Student: What is the target, and where does the binder sit?

Tutor: It is a RelE/ParE family toxin from a type II toxin-antitoxin system of the Bacteroidota/Chlorobiota group. The binder, a nanobody, sits against a helical surface near the toxin's N-terminus. Every structure and binding outcome here is computed, and none is measured.

Student: The target sequence is: MKVISSQKFEKDLNKFPKITIDRIITKIKDLETGKENLDIRKLKSGSDYRLRVGDYRIIFEYDKLENETVILLHTVIHRKDAYK

The starting nanobody, numbered sequentially rather than by an antibody scheme, is: QVQLVESGGGSVQAGGSLRLSCAASGNTSSIYDMGWFRQGPGKEREGVASISLSLDITYYTDSVKGRFTISQDNAKNTIYLQMNSLKPEDTAMYFCAGADLVRFRSFLSGGASYWGRGTQVTVSS

Co-folded model of the target and the binder:
Amino acid sequence: MKVISSQKFEKDLNKFPKITIDRIITKIKDLETGKENLDIRKLKSGSDYRLRVGDYRIIFEYDKLENETVILLHTVIHRKDAYK
Amino acid sequence: QVQLVESGGGSVQAGGSLRLSCAASGNTSSIYDMGWFRQGPGKEREGVASISLSLDITYYTDSVKGRFTISQDNAKNTIYLQMNSLKPEDTAMYFCAGADLVRFRSFLSGGASYWGRGTQVTVSS
């Protein structure tokens, strides 16, 4: 399933240390290839999902582009910033 | 600390093909994206094609879609640009570039951290 990034996702990802960026990129590859046992949950409102990567969460949605389902990356945040 | 070395430039008649190579050396583990830019006579440098090294996701400027293909050899830290159906408008100095930030689609809009010296491509009618 094809992955599409956003400018916000790029900006948020680049704030983290290199080791964290590399871990997140590895998990994005796993998401793209449909690897089993990914920690994915649908968020309560809207169409968003989150993929957990250690203390981080990748926020994304499934969308349609030219009759294909794609993964649209919205942001990546630290667990502490995900709860109110 | 990163060096990018292009090769494969030259002169060709319109309709012909060329394949550019760019070998990266030094601290290559710091590079997330690589790609090609070009600068024609009297023109500004423009993005041509890019590849996300880890995700193998490619992007192209509109004027080369369907004619150019970017690829990589992971084992050699090398990217390639296969240029087919070349036009005189493709005449330019072609630069290999790399980014130590994650750029994806935005790589072609700028933000490269490393640049090669360039290789000349000349397409005659």

In this first lead, binder Ser54 grazes target Ile25 and Lys29, while Phe104 packs against target Ser5, Phe9 and Glu10. Is replacing serine 54 to glutamate and phenylalanine 104 to serine beneficial?

Tutor: No, it is predicted to be very detrimental, and no reliable pose emerges. Losing the ring may leave a gap, and glutamate may suit its partly hydrophobic surroundings poorly, but their effects cannot be separated.

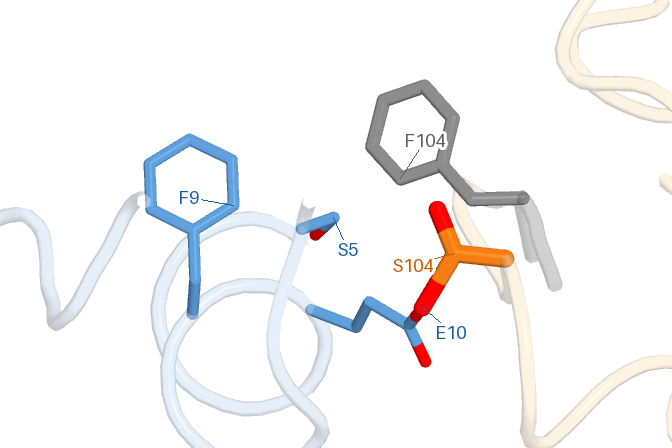
Phenylalanine 104 to serine beside target Ser5, Phe9 and Glu10, with the old side chain gray, the new one orange and target residues blue. Throughout, dashed lines are the polar contacts of just the one model drawn; only those that persist from model to model count as bonds in the text.

Student: Binder Thr58 has no lasting target contact. How would you classify serine 54 to tryptophan with threonine 58 to glycine?

Tutor: Enhancing, by prediction, so this variant becomes the current lead. Trp54 packs against target Asp22 and Ile25, while Gly58 only brushes target Lys2. The broad indole probably covers helix surface that serine hardly reaches, though glycine may contribute. Binder Arg103 also gains a salt bridge to target Glu10, and Phe104 leaves target Phe9.

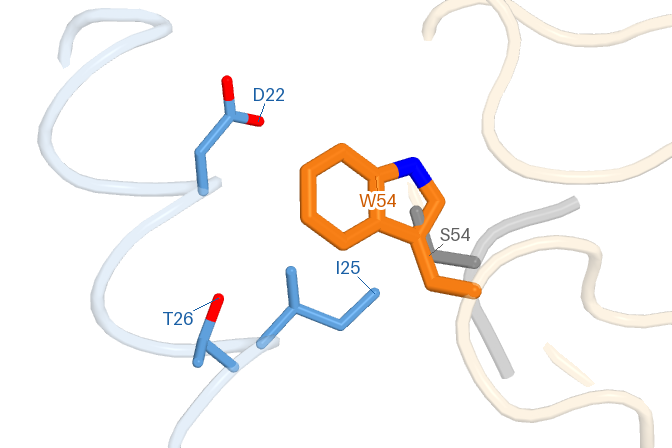
Serine 54 to tryptophan, with target Asp22, Ile25 and Thr26.

Student: Binder Val102 packs against target Leu13 and Ile25, and its backbone hydrogen-bonds to target Asn14. Phe104 now rests on target Ser5, Ile25 and Leu73. Is valine 102 to proline with phenylalanine 104 to histidine bad news?

Tutor: Yes, very bad news for predicted binding, with no dependable placement. Proline restricts the loop and lacks a backbone NH, while histidine is more polar than phenylalanine. Either could be responsible.

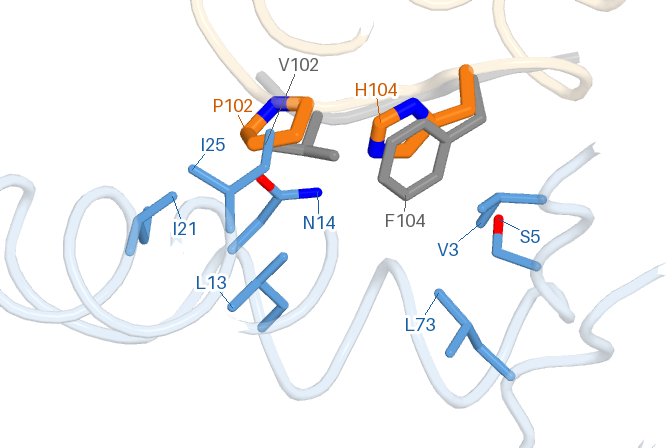
Valine 102 to proline and phenylalanine 104 to histidine, overlaid on the lead's pose near target Ser5, Leu13, Asn14 and Ile25.

Student: Binder Ser106 hydrogen-bonds to target Glu10. How does phenylalanine 104 to tyrosine with serine 106 to asparagine alter the interaction?

Tutor: The predicted interaction is greatly diminished, and the pose becomes uncertain. Tyrosine's hydroxyl may fit badly among hydrophobic neighbors, or asparagine may miss serine's hydrogen bond.

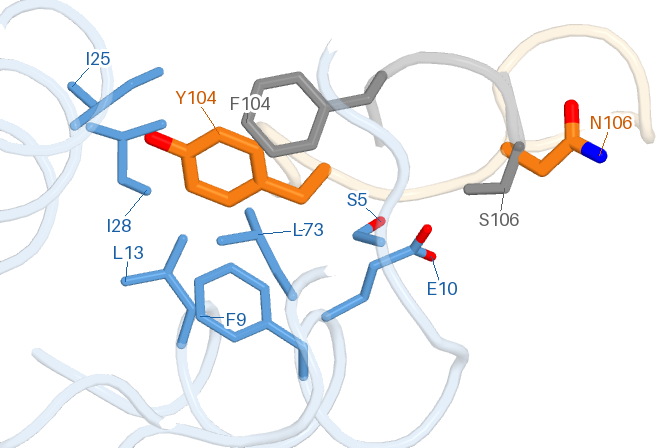
Phenylalanine 104 to tyrosine and serine 106 to asparagine, overlaid on the lead's pose near target Ser5, Glu10, Ile25 and Leu73.

Student: Can phenylalanine 104 to proline, by itself, be regarded as beneficial?

Tutor: No, the prediction is strongly detrimental, with no credible pose. This replacement alone suffices, probably because it both removes the aromatic surface and constrains CDR3.

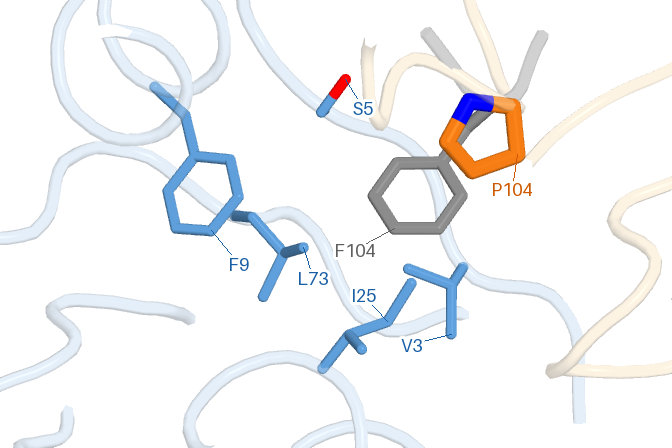
Phenylalanine 104 to proline, overlaid on the lead's pose near target Ser5, Ile25 and Leu73.

Student: Binder Ile57 lies against target Val3 and Glu32. Is isoleucine 57 to asparagine with phenylalanine 104 to leucine enhancing, neutral or detrimental?

Tutor: Detrimental in the model. Asn57 touches target Lys2 and hydrogen-bonds to Glu32, but Leu104 merely skims target Val3 and Ser5. The new polar contact apparently cannot offset reduced packing at both positions.

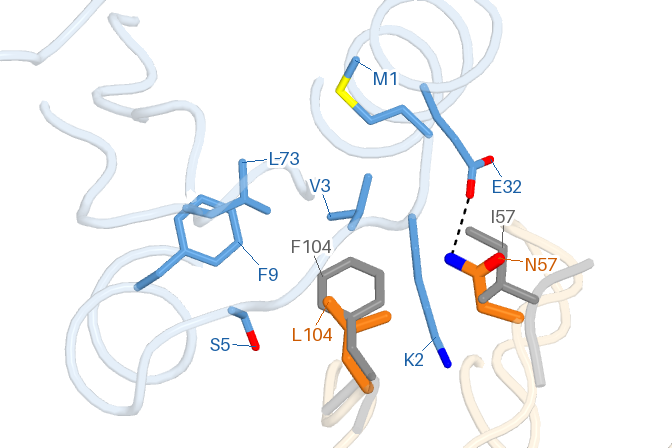
Isoleucine 57 to asparagine and phenylalanine 104 to leucine, with target Lys2, Val3, Ser5 and Glu32.

Student: Is phenylalanine 104 to isoleucine bad news for binding?

Tutor: Yes, binding is predicted to weaken. Ile104 keeps target Ser5 but loses Ile25 and Leu73, and binder Leu55 slips off target Ile28 and Lys29. Hydrophobicity alone seems insufficient, so the ring's reach and flat shape probably matter.

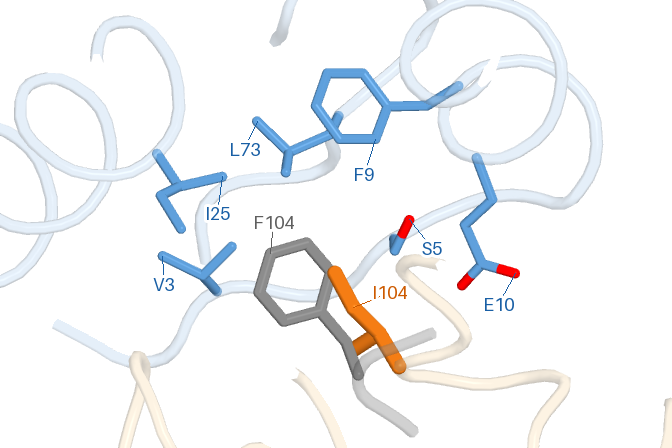
Phenylalanine 104 to isoleucine, with target Ser5, Ile25 and Leu73.

Student: Binder Tyr32 hydrogen-bonds to target Lys18 and Asp22 and leans on Ile21. What does tyrosine 32 to serine with serine 106 to glycine do?

Tutor: It sharply diminishes the predicted interaction, leaving no trustworthy pose. Serine is probably too short to replace tyrosine, and glycine has no hydroxyl for target Glu10. Either loss could matter.

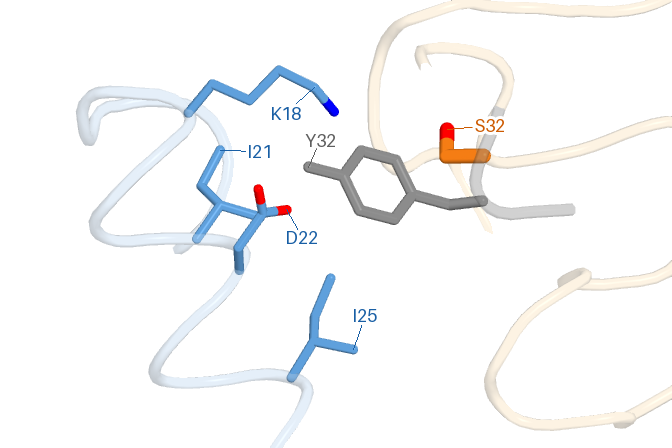
Tyrosine 32 to serine, with target Lys18, Ile21 and Asp22.

Student: Binder Tyr59 hydrogen-bonds to the backbone of target Val3. Is tyrosine 59 to tryptophan beneficial?

Tutor: No, it is predicted to be detrimental. Trp59 finds no stable contact, presumably because indole cannot reproduce the hydroxyl's placement. The salt bridge from binder Arg103 to target Glu10 also disappears.

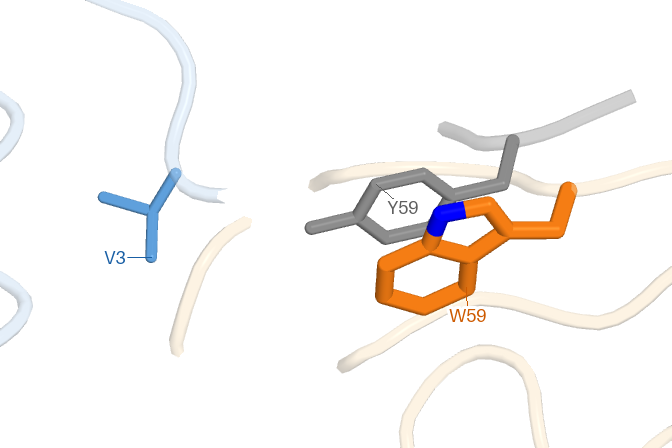
Tyrosine 59 to tryptophan, with target Val3.

Student: Binder Leu101 rests against target Asn14. How would you classify leucine 101 to tyrosine?

Tutor: Enhancing for predicted affinity, making this the current lead. Tyr101 touches the same residue, and binder Asp62 comes near the like-charged target Glu66, so the contacts do not explain the gain. Perhaps a ring covers asparagine's flat amide better.

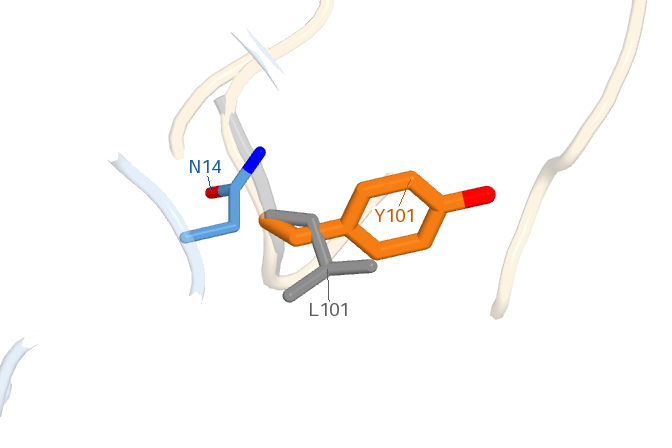
Leucine 101 to tyrosine, with target Asn14.

Student: Binder Gly58 just brushes target Lys2, and Ser106 still bonds to target Glu10. Is glycine 58 to arginine with serine 106 to threonine bad news?

Tutor: Yes, predicted binding suffers badly, and no convincing pose is found. Arginine may repel target Lys2, or threonine's methyl group may crowd the hydrogen bond. Position 106 never changes alone, so its role remains uncertain.

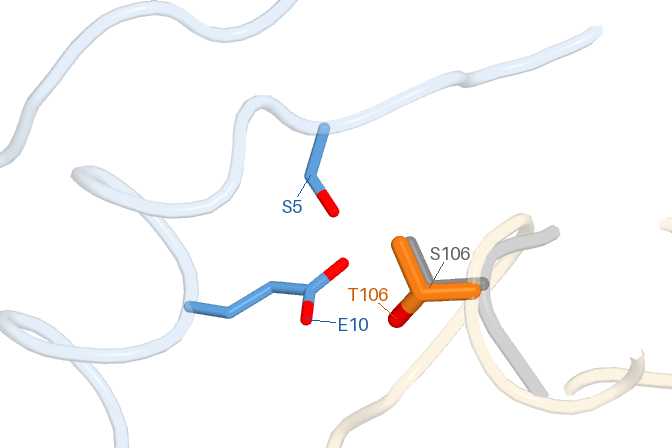
Serine 106 to threonine, overlaid on the lead's pose near target Ser5 and Glu10.

Student: Binder Leu55 packs against target Val3, Ile28 and Lys29, and Tyr59 retains its backbone partner. How does leucine 55 to glycine with tyrosine 59 to leucine alter things?

Tutor: The computed interaction is severely diminished, without a reliable pose. Removing both a hydrophobic side chain and a hydrogen-bonding group probably leaves CDR2 with too little grip.

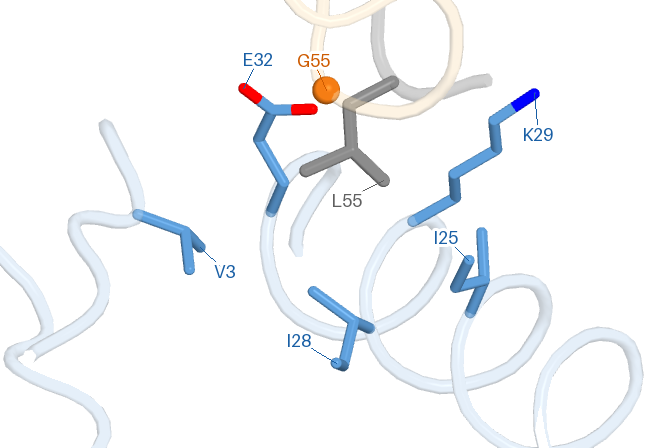
Leucine 55 to glycine, with target Val3, Ile28 and Lys29.

Student: Binder Ser30 lightly touches target Lys18. Can serine 30 to lysine with tyrosine 59 to tryptophan be considered beneficial?

Tutor: No, it is predicted to be highly detrimental, and the placement is unresolved. The tryptophan already hurts alone in the previous lead, and setting lysine beside target Lys18 may add repulsion.

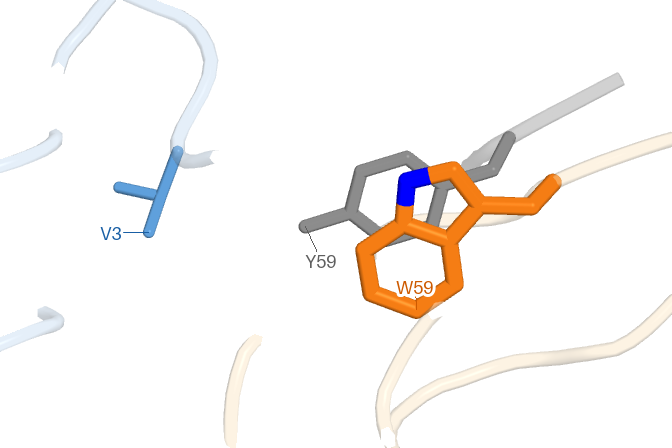
Tyrosine 59 to tryptophan, with target Val3.

Student: Binder Leu55 keeps its contacts, and Ile57 touches target Lys2, Val3 and Glu32. How would you classify leucine 55 to phenylalanine with isoleucine 57 to tyrosine?

Tutor: Enhancing, according to the prediction, and both enter the current lead. Phe55 covers target Ile25, Ile28 and Lys29. Tyr57 preserves isoleucine's packing and adds hydrogen bonds to target Glu32 and the Val3 backbone. Binder Tyr59 gives up its bond to that backbone, Ser30 settles against target Lys18, and both the repulsion and a salt bridge at target Glu66 vanish. The rings plausibly fill this patch better, though neither earns sole credit.

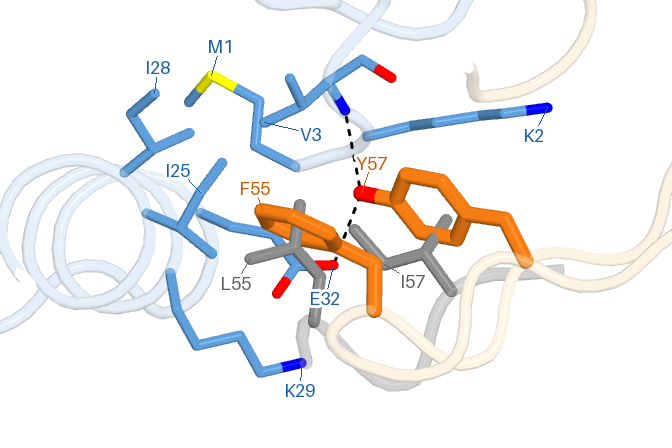
Leucine 55 to phenylalanine and isoleucine 57 to tyrosine, with target Val3, Ile25, Ile28, Lys29 and Glu32.

Student: Binder Ile31 has no steady target partner, whereas Tyr57 has those just described. Is isoleucine 31 to leucine with tyrosine 57 to asparagine bad news?

Tutor: Yes, very bad news in the model. Leu31 also lacks a partner, and Asn57 keeps only target Lys2. Binder Tyr59 regains its backbone bond, but that apparently cannot replace Tyr57's packing and hydrogen bonds. An indirect effect from position 31 is also possible.

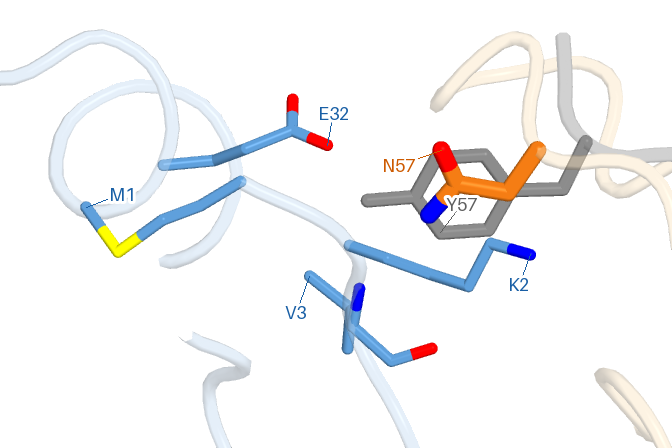
Tyrosine 57 to asparagine, with target Lys2, Val3 and Glu32.

Student: Binder Phe104 now packs only against target Ser5. How does tyrosine 57 to asparagine with phenylalanine 104 to leucine affect the interaction?

Tutor: It is predicted to be much diminished. Asn57 again holds only target Lys2, and Leu104 scarcely reaches target Ser5 and Glu10. This second setback with Asn57 in this lead supports Tyr57's importance without isolating it.

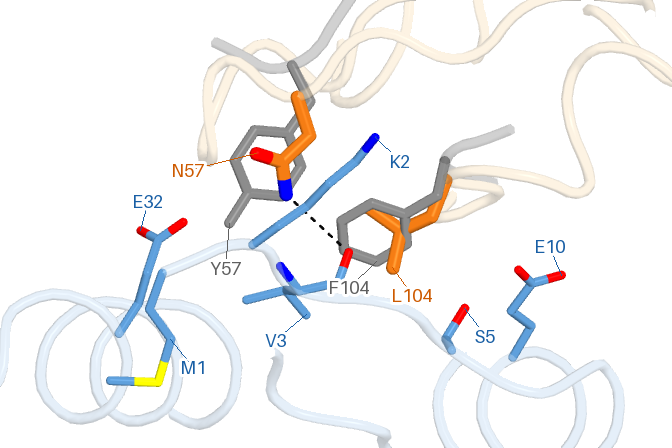
Tyrosine 57 to asparagine and phenylalanine 104 to leucine, with target Lys2, Val3, Ser5, Glu10 and Glu32.

Student: Binder Arg103 now only grazes target Glu10. Is arginine 103 to valine beneficial?

Tutor: No, the computed effect is detrimental. Valine grazes the same residue, while binder Tyr101 loses target Asn14. Arginine may supply longer-range attraction to the glutamate or help shape the loop.

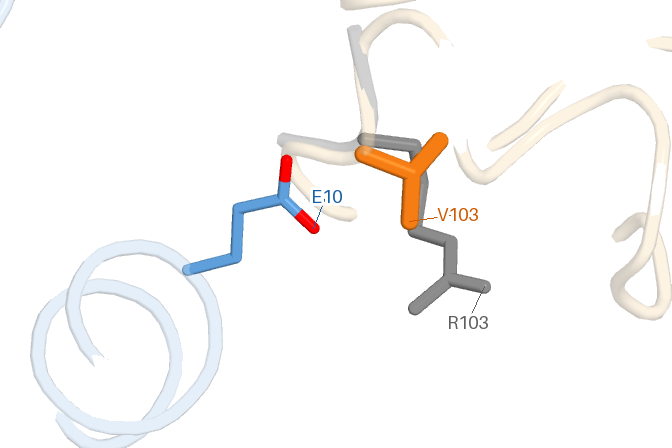
Arginine 103 to valine, with target Glu10.

Student: Binder Phe55 sits on target Ile25, Ile28 and Lys29, and Ile31 still lacks a partner. How would you classify isoleucine 31 to leucine with phenylalanine 55 to leucine?

Tutor: Strongly detrimental, by prediction. Leu55 trades target Ile25 for Val3, and binder Tyr57 loses its hydrogen bond to target Glu32. Phe55 may help position Tyr57, although Leu31, still without a steady contact, could share the blame.

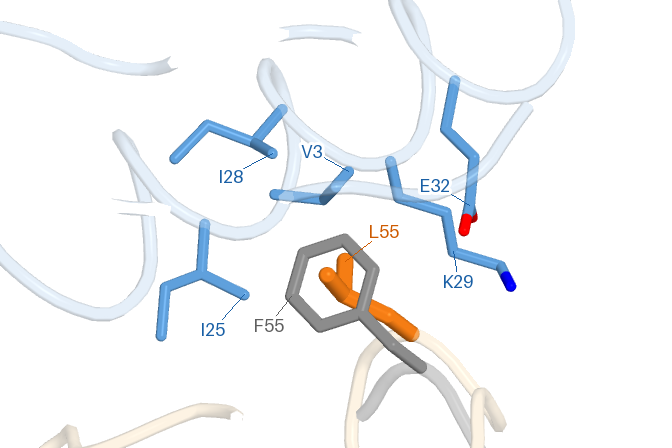
Phenylalanine 55 to leucine, with target Val3, Ile25, Ile28, Lys29 and Glu32.

Student: Which design is best overall?

Tutor: The one combining serine 54 to tryptophan, leucine 55 to phenylalanine, isoleucine 57 to tyrosine, threonine 58 to glycine and leucine 101 to tyrosine. It is predicted to bind far better than the start, with a confidently modelled interface.

Its sequence is: QVQLVESGGGSVQAGGSLRLSCAASGNTSSIYDMGWFRQGPGKEREGVASISLWFDYGYYTDSVKGRFTISQDNAKNTIYLQMNSLKPEDTAMYFCAGADYVRFRSFLSGGASYWGRGTQVTVSS

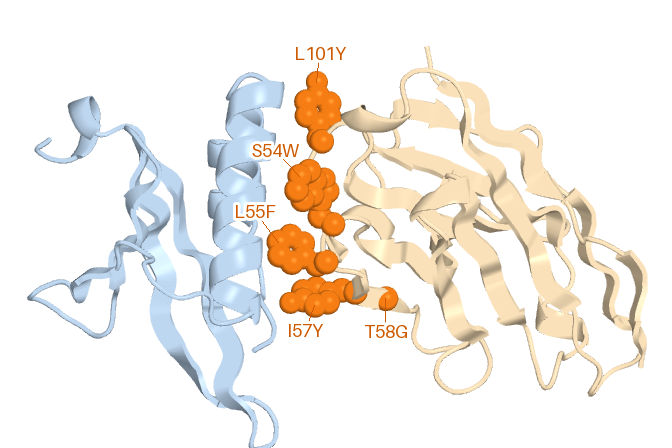
The whole final complex, with the target pale blue, the binder pale orange and side chains differing from the start as orange spheres.

Student: What does this target want from a binder?

Tutor: The predictions favor aromatic coverage of the helix around target Ile25. Binder Trp54 covers target Asp22, Ile25 and Thr26, while Phe55 continues over Ile28 and Lys29. Beside them, Tyr57 combines packing with hydrogen bonds to target Glu32 and the Val3 backbone. In CDR1, Tyr32 similarly rests on target Ile21 and bonds to Asp22.

In CDR3, they favor tyrosine at 101 against target Asn14, hydrophobic Val102 against target Leu13 and Ile25, arginine at 103, phenylalanine at 104 against target Ser5, and a small hydroxyl at 106 for target Glu10. The evidence for positions 32, 55, 57, 102 and 106 comes only from paired replacements, as does that for Trp54 and Gly58.

The predictions argue against proline in this stretch of CDR3, shrinking the contacting aromatics and, more tentatively, adding positive charge beside target Lys2 or Lys18. Bulk alone is not enough: tryptophan at 59 loses a hydrogen bond and finds nothing steady to pack against.